# Reshaping a minibinder's interface with a DUF4242 domain

Our starting design was a helical minibinder of 67 residues, lying across a helix and a neighbouring strand of its target, a DUF4242 domain-containing protein.

Target sequence: MQTFVIRRRSAWASGQELEQAAARSRRIGDEEMADQVRWIRSYVLAEPDGRLGTLCVYQASDPAALQDHAHRVGMPANEIVPVTQTVVIRDDP

Starting design: QNYIYSPEQARRYLEVMTRIFKERKAEGMTEQQRRHMLDNFASMKENYEYTPEQLAVIEAMERELRS

Predicted starting complex, target first:
């Protein structure tokens, strides 16, 4: 599986809406698509418009699987970028 | 532009996006969903190498979304 980053800009009006989407994302990835997608982590971002976005890190069989996953969850996946190299200086805080 | 995805990856991506287009159209598409799908199709043409036949399919879906 390859590693990808997904930028989901201004997708949520509130932390509650995002938490509900995250629960669906985890369930669908683990229960329906475990052989195609593996959610690694996300950073929740304060967008300039006051909404919330994310920068998500996934492993996936290909970017088509990430589109399918996002569709089932009901969230955007306009900006899927493959990771060619990972440089780790420190673990996440 | 050098395309970073294989022809097989491009084909699978178009297959999935076509299915999503048909499902969203059948359910009724919100204005936000329409905008996101148009953005996805534009990105596909930049990031994947498609045959003329595949481009025609993408462009037909774009025309329907704009109409």
């Amino acid at each position: 599986m390859q590693t990808f980053v997904i930028r989901r800009r201004s997708a949520w009006a509130s932390g509650q809406e995002l938490e509900q989407a995250a629960a669906r994302s985890r369930r669908i990835g683990d229960e329906e698509m475990a052989d195609q997608v593996r959610w690694i982590r996300s950073y929740v971002l304060a967008e300039p418009d006051g909404r919330l976005g994310t920068l998500c890190v996934y492993q996936a069989s290909d970017p088509a699987a990430l589109q399918d996953h996002a569709h089932r969850v009901g969230m955007p996946a306009n900006e899927i970028v493959p990771v060619t190299q990972t440089v780790v200086i420190r673990d996440d805080p | 532009q050098n395309y970073i995805y294989s022809p097989e990856q491009a084909r699978r991506y178009l297959e999935v996006m076509t299915r999503i287009f048909k499902e969203r159209k059948a359910e009724g598409m919100t204005e936000q969903q329409r905008r996101h799908m148009l953005d996805n199709f534009a990105s596909m043409k930049e990031n994947y190498e498609y045959t003329p036949e595949q481009l025609a399919v993408i462009e037909a879906m774009e025309r329907e979304l704009r109409s």

Every structure, and every judgement of whether binding rose, fell or held, came from computation rather than measurement.

The binder's first helix ran along the target helix. Binder Y13, V16, M17 and I20 together covered target P63, A64, Q67, D68 and H71. Binder R12 and R19 formed salt bridges with target D62 and D68, while binder E23 and R24 hydrogen-bonded to target H71. From the second helix, H36 and N40 reached target P76, N78 and Q67, and the binder's opening loop leaned on target P63 and P82.

We compare each candidate with the template, the best design up to that point.

## Candidate 1: V16I/R24Y

V16I/R24Y scored far below the template. V16 had rested against target A64 and D68, and R24 had hydrogen-bonded to target H71. Isoleucine's extra carbon may have crowded a snug site, but the model could not place this binder reliably, so the cause stayed uncertain.

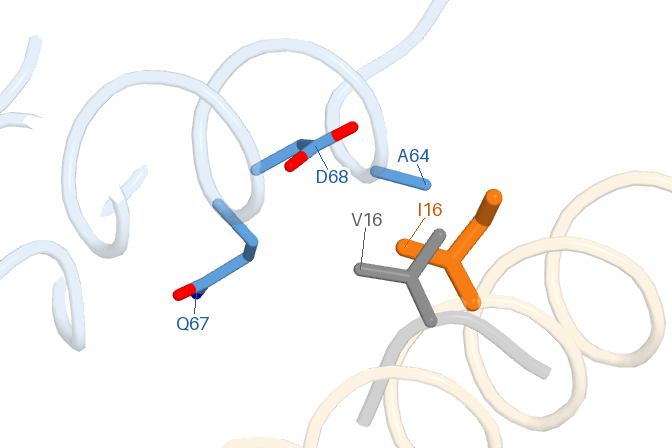
Binder V16I near target A64, Q67 and D68, with the old side chain gray, the new one orange and target residues blue. The close-ups each come from a single predicted structure, whose polar contacts are dashed; the text counts only contacts that most of the models share.

## Candidate 2: V16D/S43D

V16D/S43D also fell far below the template, with no dependable binding arrangement. S43 had only grazed target N78, whereas V16 had lain against target D68. An aspartate at 16 would face another negative charge, making it the likelier culprit.

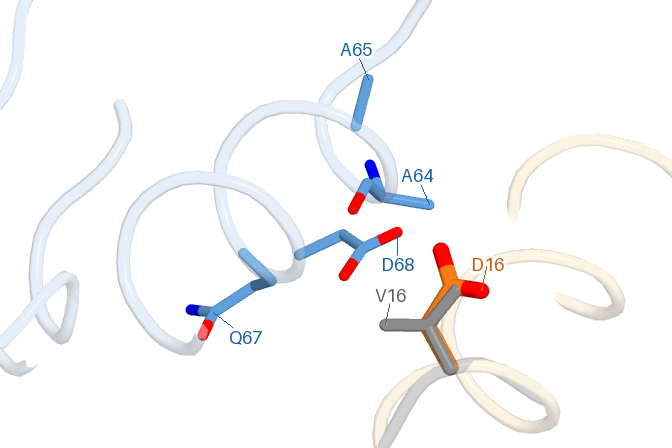
V16D laid onto the template's pose, near target A64, Q67 and D68.

## Candidate 3: Y13F/E23A

With Y13F/E23A, the design scored far below the template, and its position became uncertain. Phenylalanine lacked the hydroxyl of Y13, which had hydrogen-bonded to target Q67, and alanine could not replace E23's bond to target H71. Either loss could have mattered.

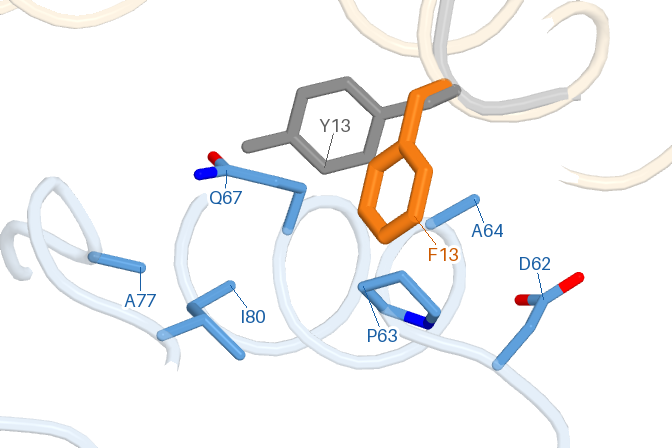
Y13F laid onto the template's pose, near target P63, A64 and Q67.

## Candidate 4: Y13N/Y48P

Y13N/Y48P scored below the template. Where tyrosine had covered target P63, A64 and Q67, the small asparagine merely brushed the last two, and P48 lost a faint contact with target P63. The binder shifted, its opening loop left target P82, and binder R19 approached the like-charged target R72. The ring at 13 had probably helped seat the helix.

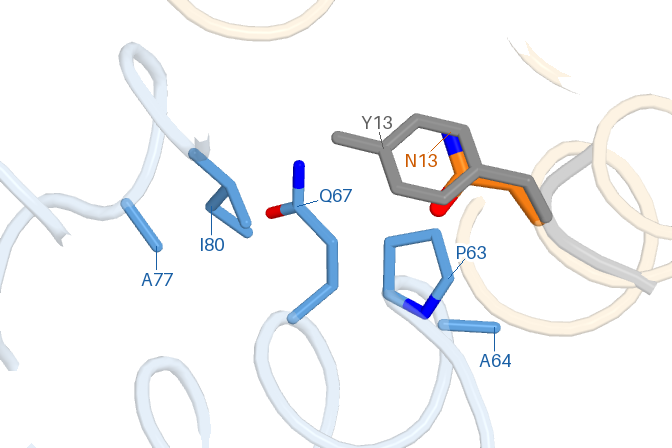
Y13N beside target P63, A64 and Q67.

## Candidate 5: R12I/V16F/R24H

R12I/V16F/R24H landed far below the template and gave no trustworthy complex. Isoleucine could not keep R12's salt bridge to target D62, phenylalanine added bulk facing target A64, and histidine shortened the reach toward target H71. Their effects could not be separated.

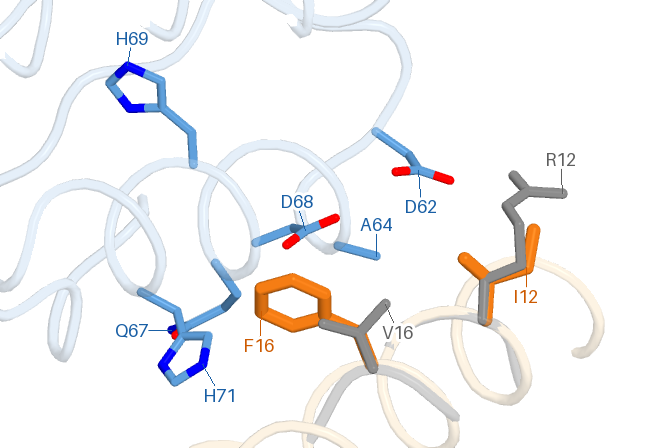
V16F and R12I laid onto the template's pose, near target D62, A64 and D68.

## Candidate 6: E23R/D39S

E23R/D39S scored far below the template, again without a settled placement. D39 had scarcely met target N78, while E23 had hydrogen-bonded to target H71. Reversing the charge beside that histidine was plausibly the more disruptive change.

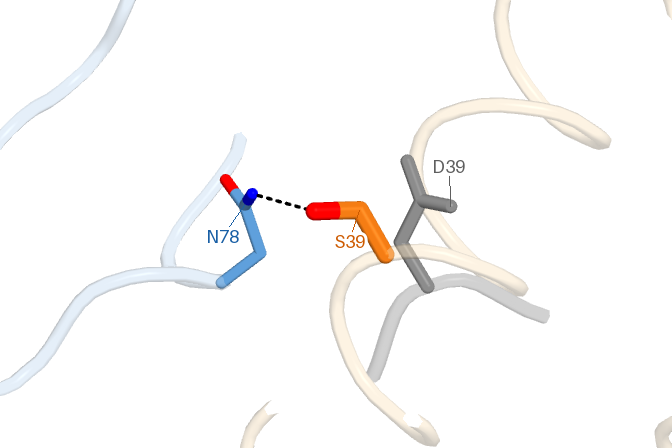
D39S beside target N78.

## Candidate 7: N40Q/V57A

N40Q/V57A came in below the template. N40 had hydrogen-bonded to target Q67 and pressed against target N78, but the longer glutamine only skimmed this patch. Position 57, in the third helix, had no lasting target contact before or after, so any effect there was probably indirect.

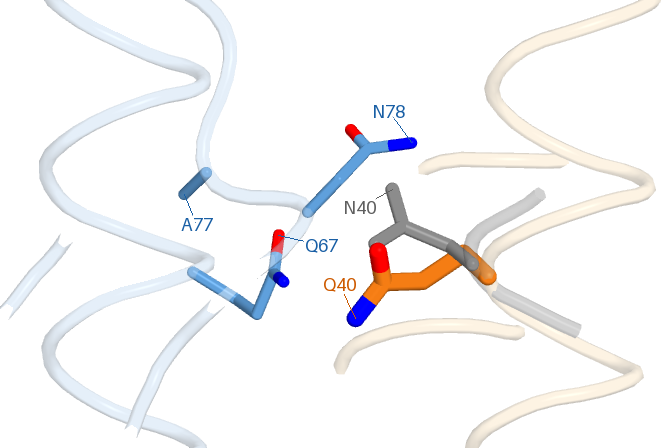
N40Q near target Q67, A77 and N78.

## Candidate 8: Y5L/E23S/H36F

Y5L/E23S/H36F scored far below the template. Y5 had leaned on target P63 and P82, E23 had bonded to target H71, and H36 had rested on target P76. All three patches changed together, and no reliable structure emerged to show which had suffered.

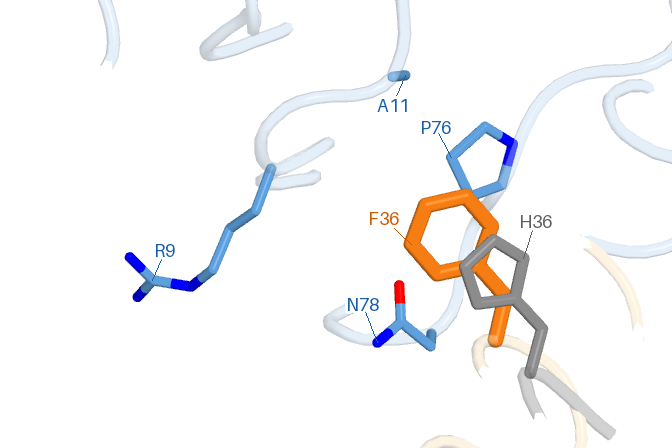
H36F near target R9, P76 and N78.

## Candidate 9: E23D/S43K

E23D/S43K scored above the template and replaced it. The shorter aspartate kept the hydrogen bond to target H71 and also nestled against it. Lysine reached the backbone of target N78 for a hydrogen bond that serine had not made. Either could have helped. Elsewhere, binder H36 gained contact with target N78, and binder Y3 took over from I4 against target P82.

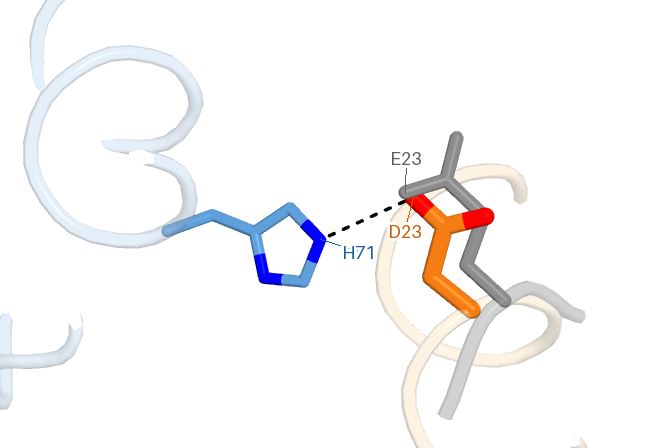
E23D beside target H71.

## Candidate 10: H36Y/N40Q

H36Y/N40Q scored above the new template, and both mutations were carried forward. Tyrosine kept histidine's contacts with target P76 and N78, adding packing and a backbone hydrogen bond at target A77. Q40 retained the bond to target Q67 and gained one to the backbone of target N78, although binder D39 lost its bond to that residue.

Recall that N40Q had scored below its template in candidate 7. Its value may have depended on its new neighbours, or the accompanying mutations may have driven both results.

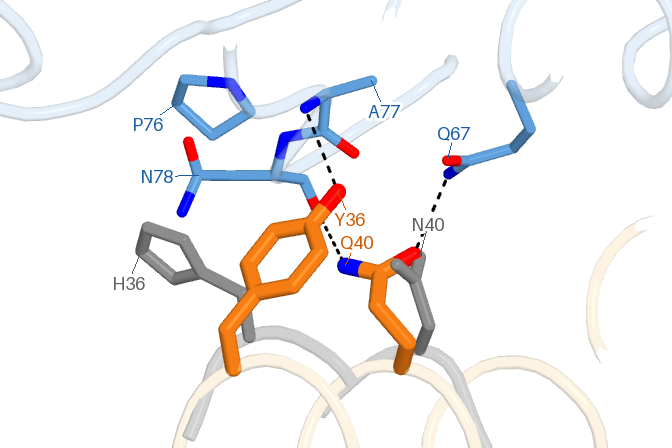
H36Y and N40Q near target Q67, P76, A77 and N78.

## Candidate 11: Y5F/Y36L

Y5F/Y36L dropped far below the template. F5 still lay on target P63 and added target P82. L36 bonded to target N78 through its own backbone but lost tyrosine's broad packing and its bond to target A77. Binder Q40 also lost its bond to the target backbone. New contacts with target N78 apparently could not make up for these losses.

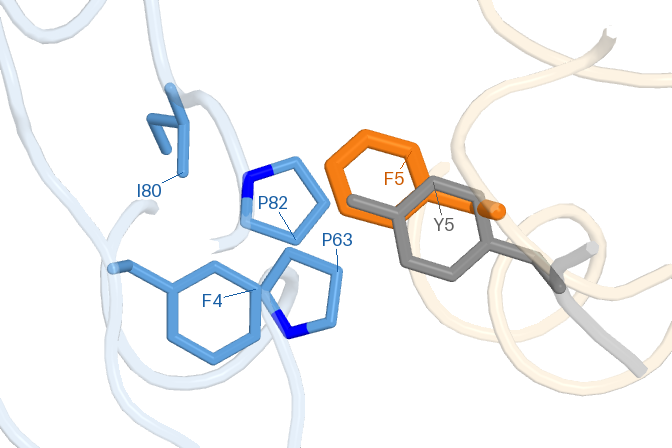
Y5F near target F4, P63, I80 and P82.

## Candidate 12: D23S/Q40N

D23S/Q40N scored below the template. Serine hardly reached target H71, losing aspartate's hydrogen bond. Asparagine still bonded to target Q67 but no longer to the backbone of target N78. Binder Y36 also left target A77 and N78 for the backbone of target R9, suggesting that binder positions 36 and 40 worked together.

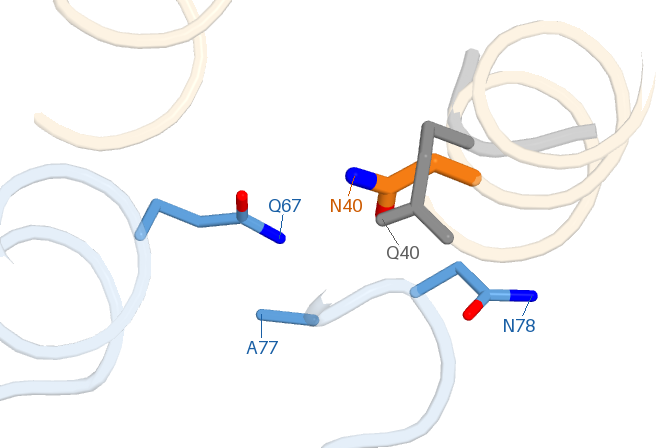
Q40N near target Q67, A77 and N78.

## Candidate 13: M17R/K43R

M17R/K43R finished far below the template and could not be positioned with confidence. M17 had packed against target Q67, while K43 only grazed target N78 and E79 in this comparison. Putting a charge into the packed centre at 17 seemed the likelier problem.

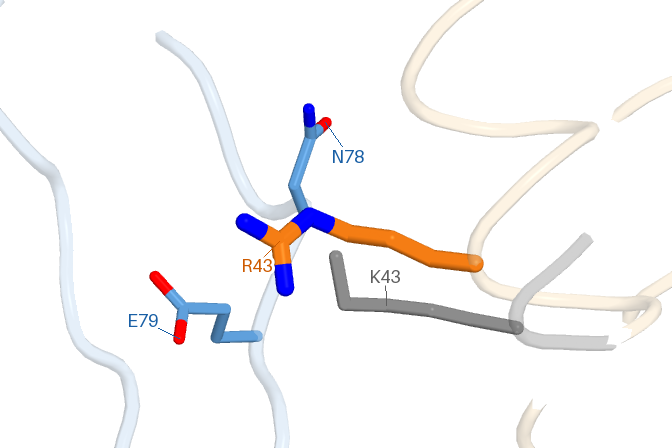
K43R beside target N78 and E79.

## Candidate 14: K22R/R24Y/Y48F

K22R/R24Y/Y48F scored above the template, and all three mutations were kept. By now R24 made only glancing contact with target H71, whereas tyrosine settled against it. Binder Y36 also gained a hydrogen bond to target Q67. Position 22 stayed off the interface and 48 still just brushed target P63, so Y24 offered the most direct explanation, though it was not isolated. R24Y had also appeared in candidate 1, which pointed to V16I or the different template as the trouble there.

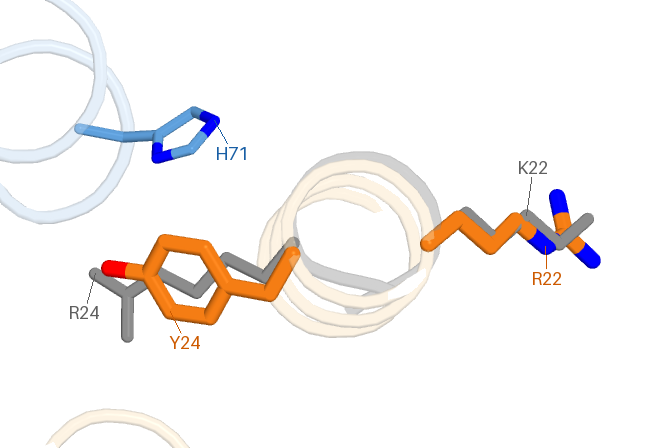
R24Y and K22R, shown with target H71.

## Candidate 15: Y3H/D23A/Y36F

Y3H/D23A/Y36F scored far below the template. Neither residue at 3 held a persistent contact, but alanine gave up the bond and packing at target H71. F36 stayed on target P76 and N78 yet, lacking the hydroxyl, lost the bonds to target Q67 and A77. These polar losses probably outweighed a new contact between binder Q9 and target D62.

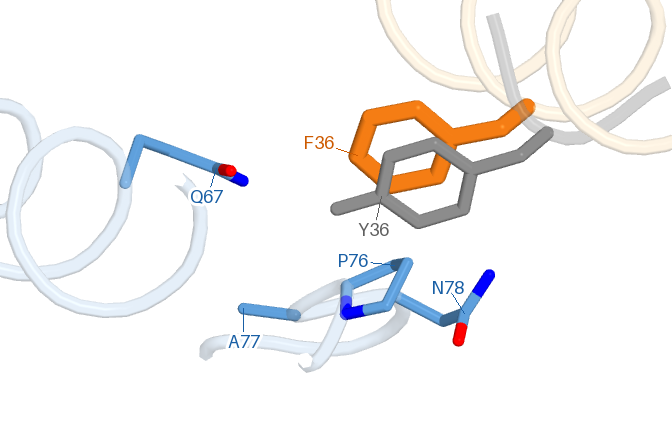
Y36F near target Q67, P76, A77 and N78.

## Candidate 16: Y13I/Y24F

Y13I/Y24F came out below the template. I13 still covered target P63, A64 and Q67, and F24 still lay against target H71. However, the hydrogen bond from 13 to target Q67 vanished, and binder Y36 lost its packing against target N78. Nonpolar contact alone seemed an incomplete substitute for tyrosine at 13.

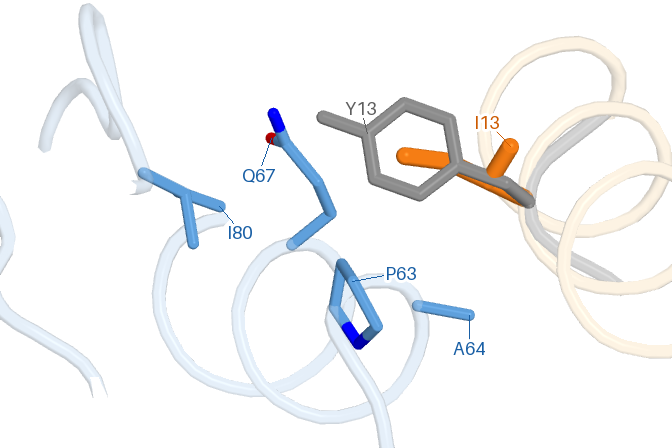
Y13I near target P63, A64 and Q67.

## What this target wants from a binder

Candidate 14 was the best design overall, scoring far above the start with a confidently predicted interface. It carried K22R/E23D/R24Y/H36Y/N40Q/S43K/Y48F.

Final design: QNYIYSPEQARRYLEVMTRIFRDYKAEGMTEQQRRYMLDQFAKMKENFEYTPEQLAVIEAMERELRS

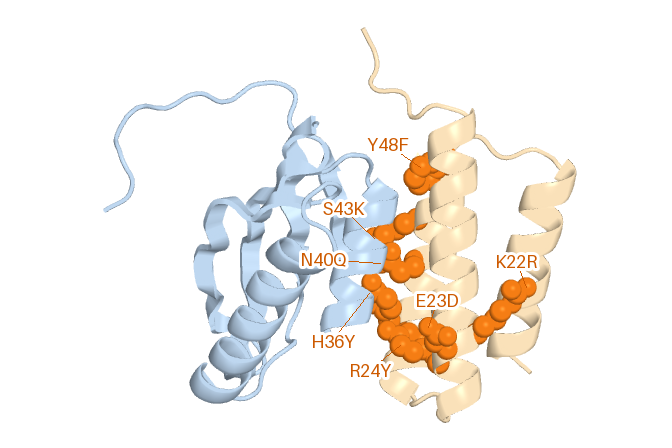
The final complex, with the target pale blue, the binder pale orange and side chains that differ from the start as orange spheres.

Because mutations always came in groups, the lessons for single positions were inferences. Along the target helix, the predictions favored Y13 bonding to target Q67, a compact V16, and nonpolar M17 and I20, flanked by R12 and R19 pairing with target D62 and D68. At target H71, they favored a short acid at binder position 23 and an aromatic ring at 24. Along target P76 to N78, they favored side chains able to hydrogen-bond to the backbone: binder Y36, Q40 and, less consistently, K43.

The predictions argued against added bulk or charge at 16, charge at 17, losing the acid at 23, and giving up the tyrosine at 13 or 36.